Biochemist: The target is an EthD domain-containing protein from Spirosomataceae.

Target sequence: MDNFDKGVWNRLYYEGQHIAAELQPRLPGCRRRWAAIYKAGPTHPLSPWGEATYKYSVLAFELSEDLVDEYFSEEDKQNQVQIFAGSEADLIGILREQAIDPSLFTYPWKCDYPL

Starting minibinder: GKLSPEELRRKYRREFRKAAKEILDIAHDKGLRELVYEIDKQYAEQEPTEEDVERIKKVLEELKQ

Modelled complex:
Amino acid sequence: MDNFDKGVWNRLYYEGQHIAAELQPRLPGCRRRWAAIYKAGPTHPLSPWGEATYKYSVLAFELSEDLVDEYFSEEDKQNQVQIFAGSEADLIGILREQAIDPSLFTYPWKCDYPL
Amino acid sequence: GKLSPEELRRKYRREFRKAAKEILDIAHDKGLRELVYEIDKQYAEQEPTEEDVERIKKVLEELKQ
Repeated sequence: MDNFDKGVWNRLYYEGQHIAAELQPRLPGCRRRWAAIYKAGPTHPLSPWGEATYKYSVLAFELSEDLVDEYFSEEDKQNQVQIFAGSEADLIGILREQAIDPSLFTYPWKCDYPL
Repeated sequence: GKLSPEELRRKYRREFRKAAKEILDIAHDKGLRELVYEIDKQYAEQEPTEEDVERIKKVLEELKQ
């Protein structure tokens, strides 16, 4: 079922470190697009925000190709999507709905993830 | 010619991330987990300083030795 590379999944699930995939951009031109999956961390015992109400978040966006590995601002991100998942099953459903193949996920530096 | 502040920020980020990627590739393949952890935390830095760039380039040079 899960087509994540085992090491990549372990980075997210056991180590709590985000993973990323390069996608096809939605807009024409010299653009690149990524998705990243972040795991919600444990809440700090004294945190005023309380426990997280989600387990994972998926963030996807595009940048002009010439901004990759350079300084950019929030305004430079285009076609941004952020979706929250309460479980692994919800996460897989989100990826399916977004047409994102889990096997595309890798370590952020291996796909030039800009964040 | 002299670079503007924005041009310098772009240059520093580009150079920093290039060096960080090389370190991470080498360190990950060699199983150097502490180094991977340390550099991974820094990879997302949006505004590395000139000092940050020089420091990480030195780490890369030492790793290649």

Structural biologist: Every structure here is modeled, so each effect on binding is a prediction rather than a measurement.

Biochemist: What does the binder's Asp40 to Ser do?

Structural biologist: It is predicted to be advantageous and becomes the working design. In helix 2, Asp40 forms a salt bridge with target Arg11; serine instead hydrogen-bonds to target Gln17 and packs against Trp109. Binder Arg33, Val36 and Tyr37 gain contacts too, so the smaller side chain may let this helix settle closer.

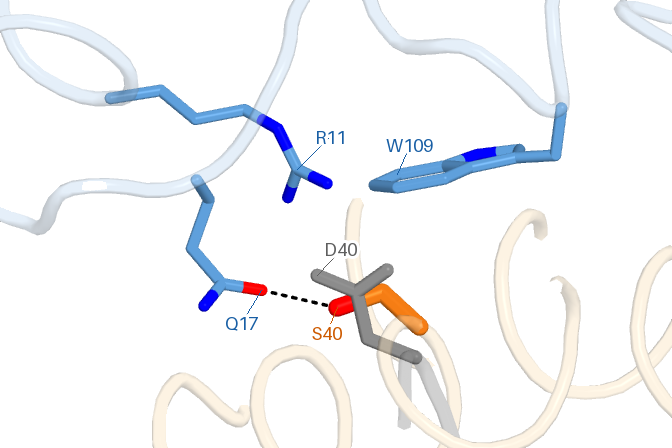
Asp40 to Ser beside target Arg11, Gln17 and Trp109, with the old side chain gray, the new orange and target residues blue. In every panel, a dashed line is a polar contact in that particular model; the description keeps to bonds found in a majority of the models.

Biochemist: And His28 to Phe with Gln46 to Met?

Structural biologist: Computed binding goes up sharply, and both carry forward. Phe28, in helix 1, keeps histidine's packing against target Tyr107 and Trp109 and adds Lys110. In the binder's loop, Met46 rests on target Tyr71 and Phe72, which glutamine only grazes. Nonpolar side chains plausibly suit both aromatic patches, though neither mutation can take sole credit.

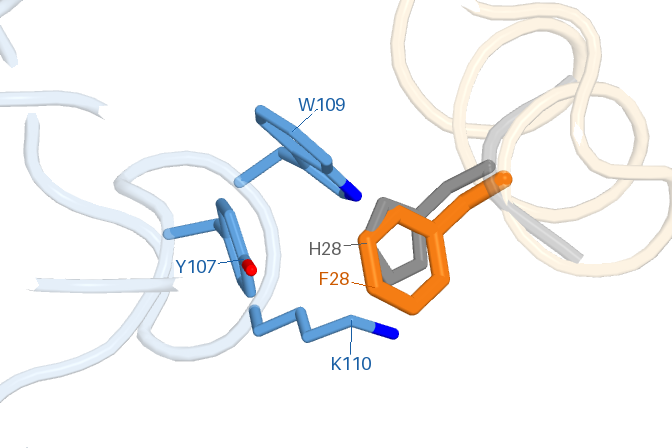
His28 to Phe beside target Tyr107, Trp109 and Lys110.

Biochemist: What about Tyr37 to Gln?

Structural biologist: It is predicted to be tolerated, with no clear gain, so tyrosine stays. This helix 2 ring packs against target Gln17, whereas glutamine hardly reaches it, and binder Ser40 loses its hydrogen bond there. Those contacts appear dispensable.

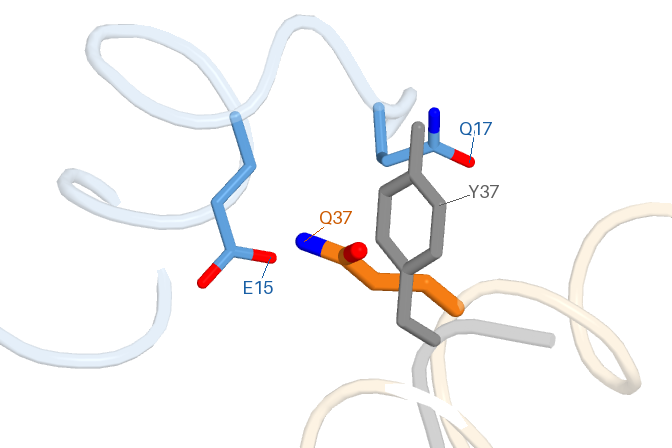
Tyr37 to Gln beside target Glu15 and Gln17.

Biochemist: Suppose Arg14 goes to Asp and Ser40 to Trp?

Structural biologist: That ranks far lower, with no reliable binding mode. Arg14, in helix 1, pairs with target Glu70, which aspartate could repel. Tryptophan may also crowd the spot where Ser40 meets target Arg11, Gln17 and Trp109. Either could be responsible.

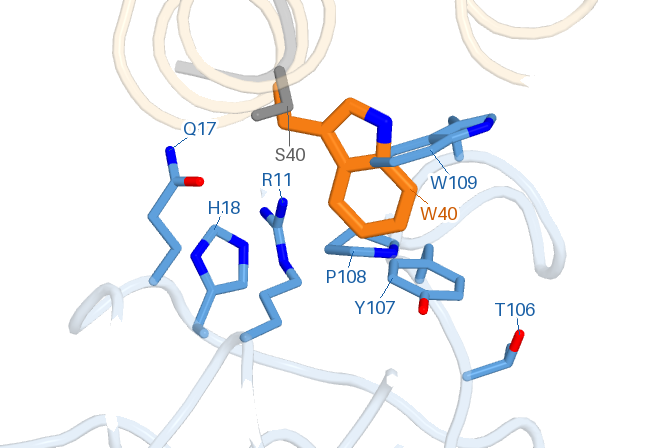
Ser40 to Trp, laid onto the earlier design's pose, near target Arg11, Gln17 and Trp109.

Biochemist: How does Ala44 to Gly fare?

Structural biologist: The mutant is expected to be a stronger binder and becomes the working design. Both residues merely skim target Leu115, but binder Arg17 gains a hydrogen bond to the backbone of target Asp112, and binder Tyr43 gains packing against target Pro108. Removing the methyl group may give this binder loop room or flexibility to seat its neighbors.

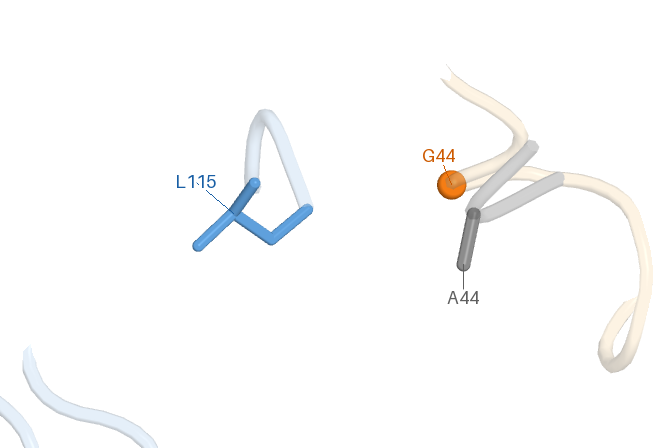
Ala44 to Gly beside target Leu115.

Biochemist: What happens with Arg13 to Pro?

Structural biologist: It is predicted to be very damaging. Arginine hydrogen-bonds to the backbone of target Glu70 and Pro114, while proline only packs against Glu70 and Tyr71. Proline also lacks the amide hydrogen a helix needs, so distortion of helix 1 may matter more than the lost bonds.

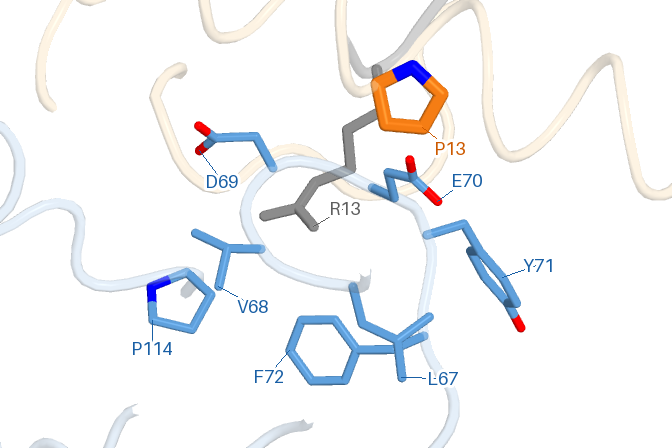
Arg13 to Pro beside target Glu70, Tyr71 and Pro114.

Biochemist: And Tyr43 to His?

Structural biologist: Computed binding goes down, so tyrosine remains. From helix 2 it covers target Pro108 and Trp109, but histidine reaches only Trp109, and binder Lys21 loses its salt bridge to target Asp112. The smaller, more polar ring probably fills this site less well.

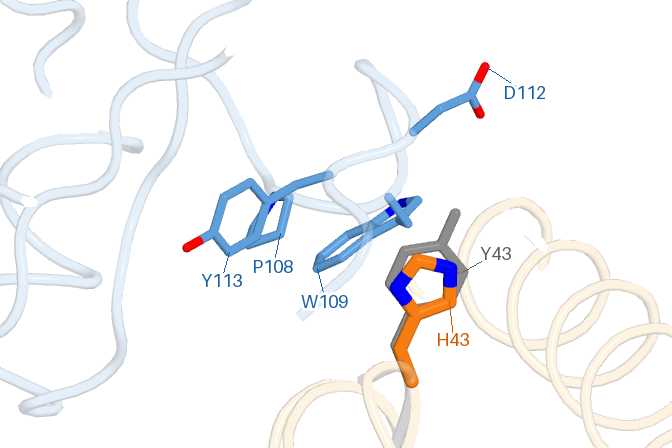
Tyr43 to His beside target Pro108, Trp109, Asp112 and Tyr113.

Biochemist: What about Ile23 to Val with Tyr43 to Trp?

Structural biologist: This mutant ranks higher, and both mutations enter the working design. Trp43 keeps the packing against target Pro108 and Trp109, extends to Asp112 and hydrogen-bonds to the backbone of Tyr113. Binder Asp25 gains bonds to target Trp109 and Lys110. Neither residue at position 23, in helix 1, steadily touches the target, so the larger ring is the likelier cause, though it isn't tested alone.

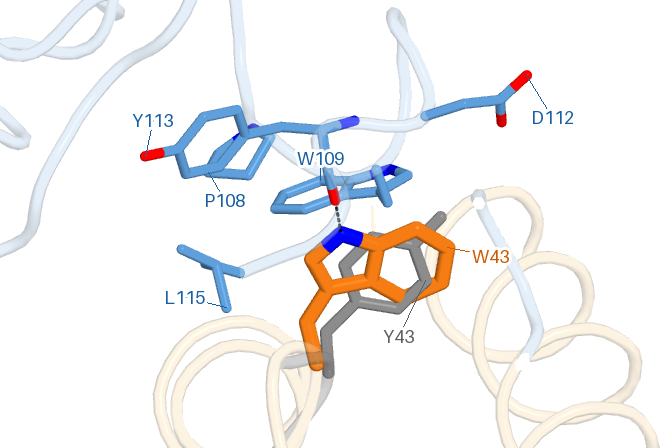
Tyr43 to Trp beside target Pro108, Trp109, Asp112 and Tyr113.

Biochemist: How about Arg17 to Glu with Lys41 to Leu?

Structural biologist: A much weaker binder is expected, and no dependable pose emerges. Binder Arg17, in helix 1, forms a salt bridge with target Asp69 and hydrogen-bonds to the backbone of Asp112 and Tyr113. Glutamate would bring negative charge into that acidic site. Lys41, in helix 2, only brushes target Gln17, making it the lesser suspect.

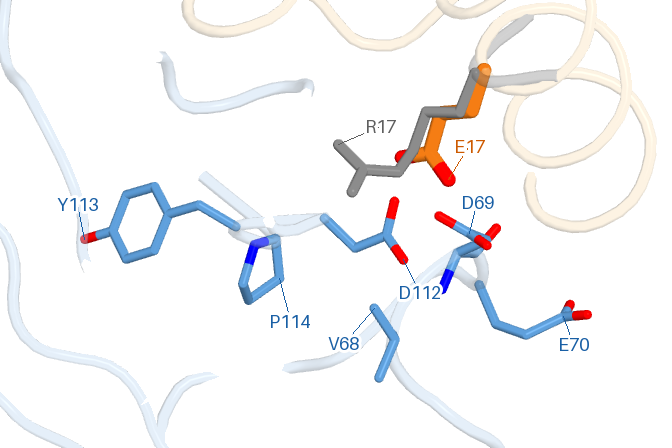
Arg17 to Glu, laid onto the earlier design's pose, near target Asp69, Asp112 and Tyr113.

Biochemist: What does Arg13 to Lys do?

Structural biologist: Computed binding is essentially unchanged, and arginine stays. Lysine packs against target Asp69 and Glu70 without arginine's hydrogen bonds to the backbone of Val68, Glu70 and Pro114. A long, positive, helix-friendly side chain may be enough here.

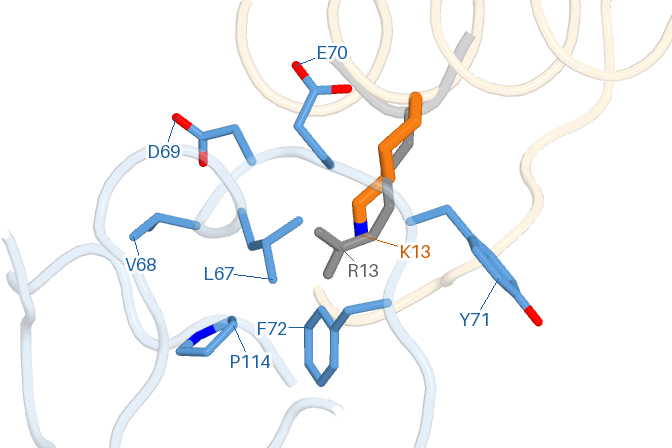
Arg13 to Lys beside target Val68, Asp69, Glu70 and Pro114.

Biochemist: And Arg13 to His with Lys21 to Gln?

Structural biologist: Together they rank far lower. Histidine trades arginine's hydrogen bonds for one to the backbone of target Asp69. Further along helix 1, Gln21 bonds to the backbone of target Trp109 but gives up lysine's salt bridge with Asp112. Binder Arg10 also loses its pairing with target Glu70. Less positive charge facing an acidic surface may explain it, but the mutations can't be separated.

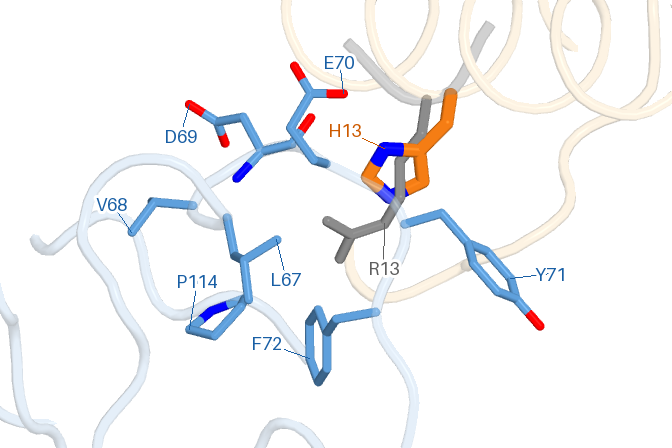
Arg13 to His beside target Val68, Asp69, Glu70 and Pro114.

Biochemist: What comes of Leu24 to Tyr with Met46 to Glu?

Structural biologist: The pair is predicted to be severely damaging, leaving the binder's placement uncertain. Leu24, in helix 1, lies against target Trp109, where tyrosine may be too bulky. Glutamate would put a charge where Met46 meets target Tyr71 and Phe72. Either might spoil the nonpolar packing.

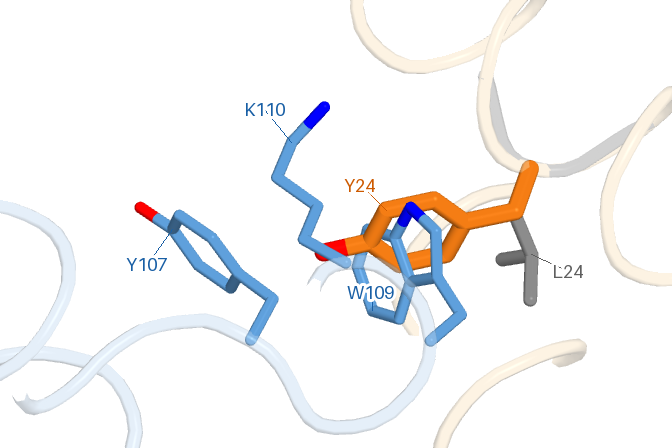
Leu24 to Tyr, laid onto the earlier design's pose, near target Tyr107, Trp109 and Lys110.

Biochemist: Suppose Arg17 goes to Ala and Ser40 to Thr?

Structural biologist: Computed binding goes down steeply, without a trustworthy pose. Alanine can supply neither arginine's salt bridge to target Asp69 nor its bonds to the target backbone. Threonine keeps serine's hydroxyl but adds a branch near target Trp109. I suspect the missing arginine, though threonine may contribute.

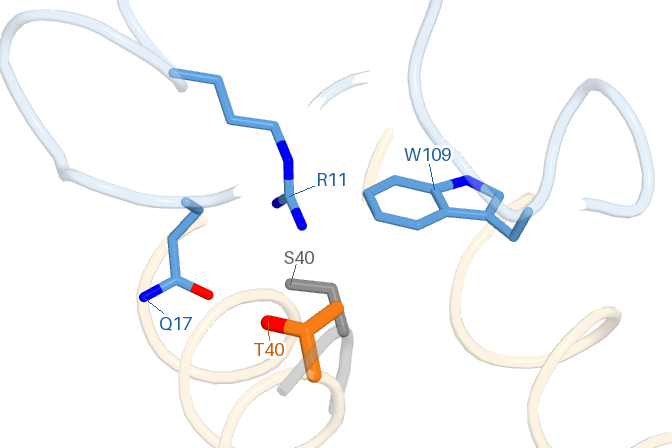
Ser40 to Thr near target Arg11, Gln17 and Trp109.

Biochemist: And Arg17 to Asn with Glu47 to Phe?

Structural biologist: That mutant ranks far lower, with no convincing arrangement on the target. Asparagine lacks arginine's charge and reach, and phenylalanine replaces a loop residue resting on target Tyr71. Every mutant lacking binder Arg17 fares badly, which suggests an anchor, although each carries another mutation.

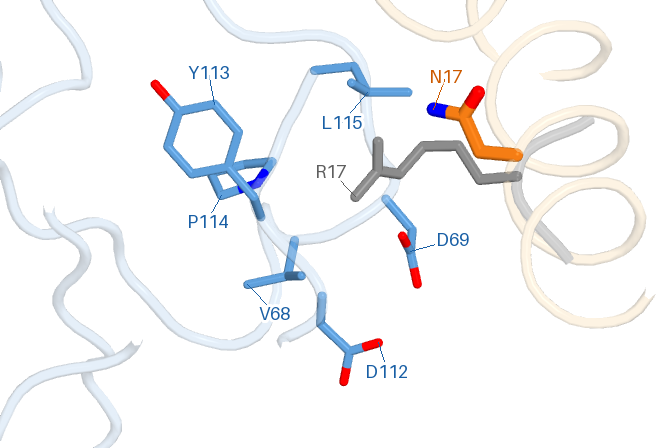
Arg17 to Asn near target Asp69, Asp112, Tyr113 and Pro114.

Biochemist: What about Gly44 to Arg?

Structural biologist: It is expected to be a far weaker binder, and the model cannot place it reliably. Glycine sits just off target Pro114 and Leu115, where there may be no room for a long side chain.

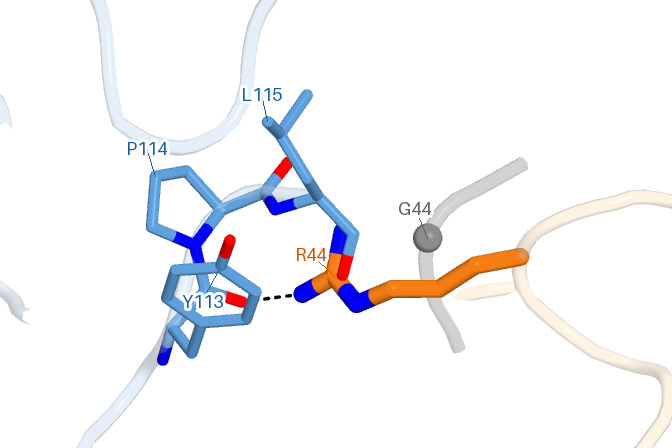
Gly44 to Arg near target Tyr113, Pro114 and Leu115.

Biochemist: And Gly44 to Val?

Structural biologist: Valine is predicted to be strongly damaging. It gains packing against target Leu115, but binder Arg10 loses its salt bridge to target Glu70. With glycine also outranking alanine and arginine, this position seems to need space or backbone freedom more than contact.

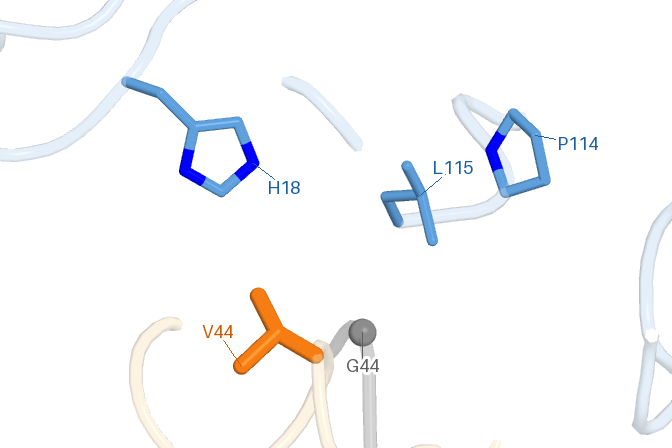
Gly44 to Val beside target His18, Pro114 and Leu115.

Biochemist: Which design comes out best overall?

Structural biologist: The one combining Ile23 to Val, His28 to Phe, Asp40 to Ser, Tyr43 to Trp, Ala44 to Gly and Gln46 to Met. It ranks far higher than the start, with a confidently predicted interface.

Final sequence: GKLSPEELRRKYRREFRKAAKEVLDIAFDKGLRELVYEISKQWGEMEPTEEDVERIKKVLEELKQ

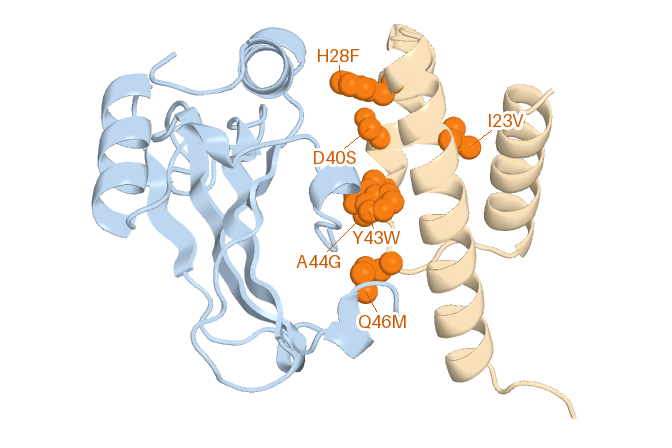
The whole final complex, with the target pale blue, the binder pale orange and side chains that differ from the start as orange spheres.

Biochemist: So what does this target want from a binder?

Structural biologist: The predictions favor positive side chains along helix 1, facing target Asp69, Glu70 and Asp112: binder Arg17 especially, with Arg10, Arg14, Lys21 and either arginine or lysine at 13. They favor nonpolar packing around target Trp109, from binder Leu24, Phe28 and a large aromatic at 43, while binder Asp25 pairs with target Lys110 and binder Met46 covers target Tyr71 and Phe72. Small residues suit binder positions 40 and 44, serine and glycine respectively, while 37 looks more forgiving.

They disfavor proline at 13, histidine at 43 and bulk at 44. Less certainly, since the evidence comes from paired mutations, they argue against removing helix 1's positive charges, enlarging 24 or 40, and putting a charge at 46.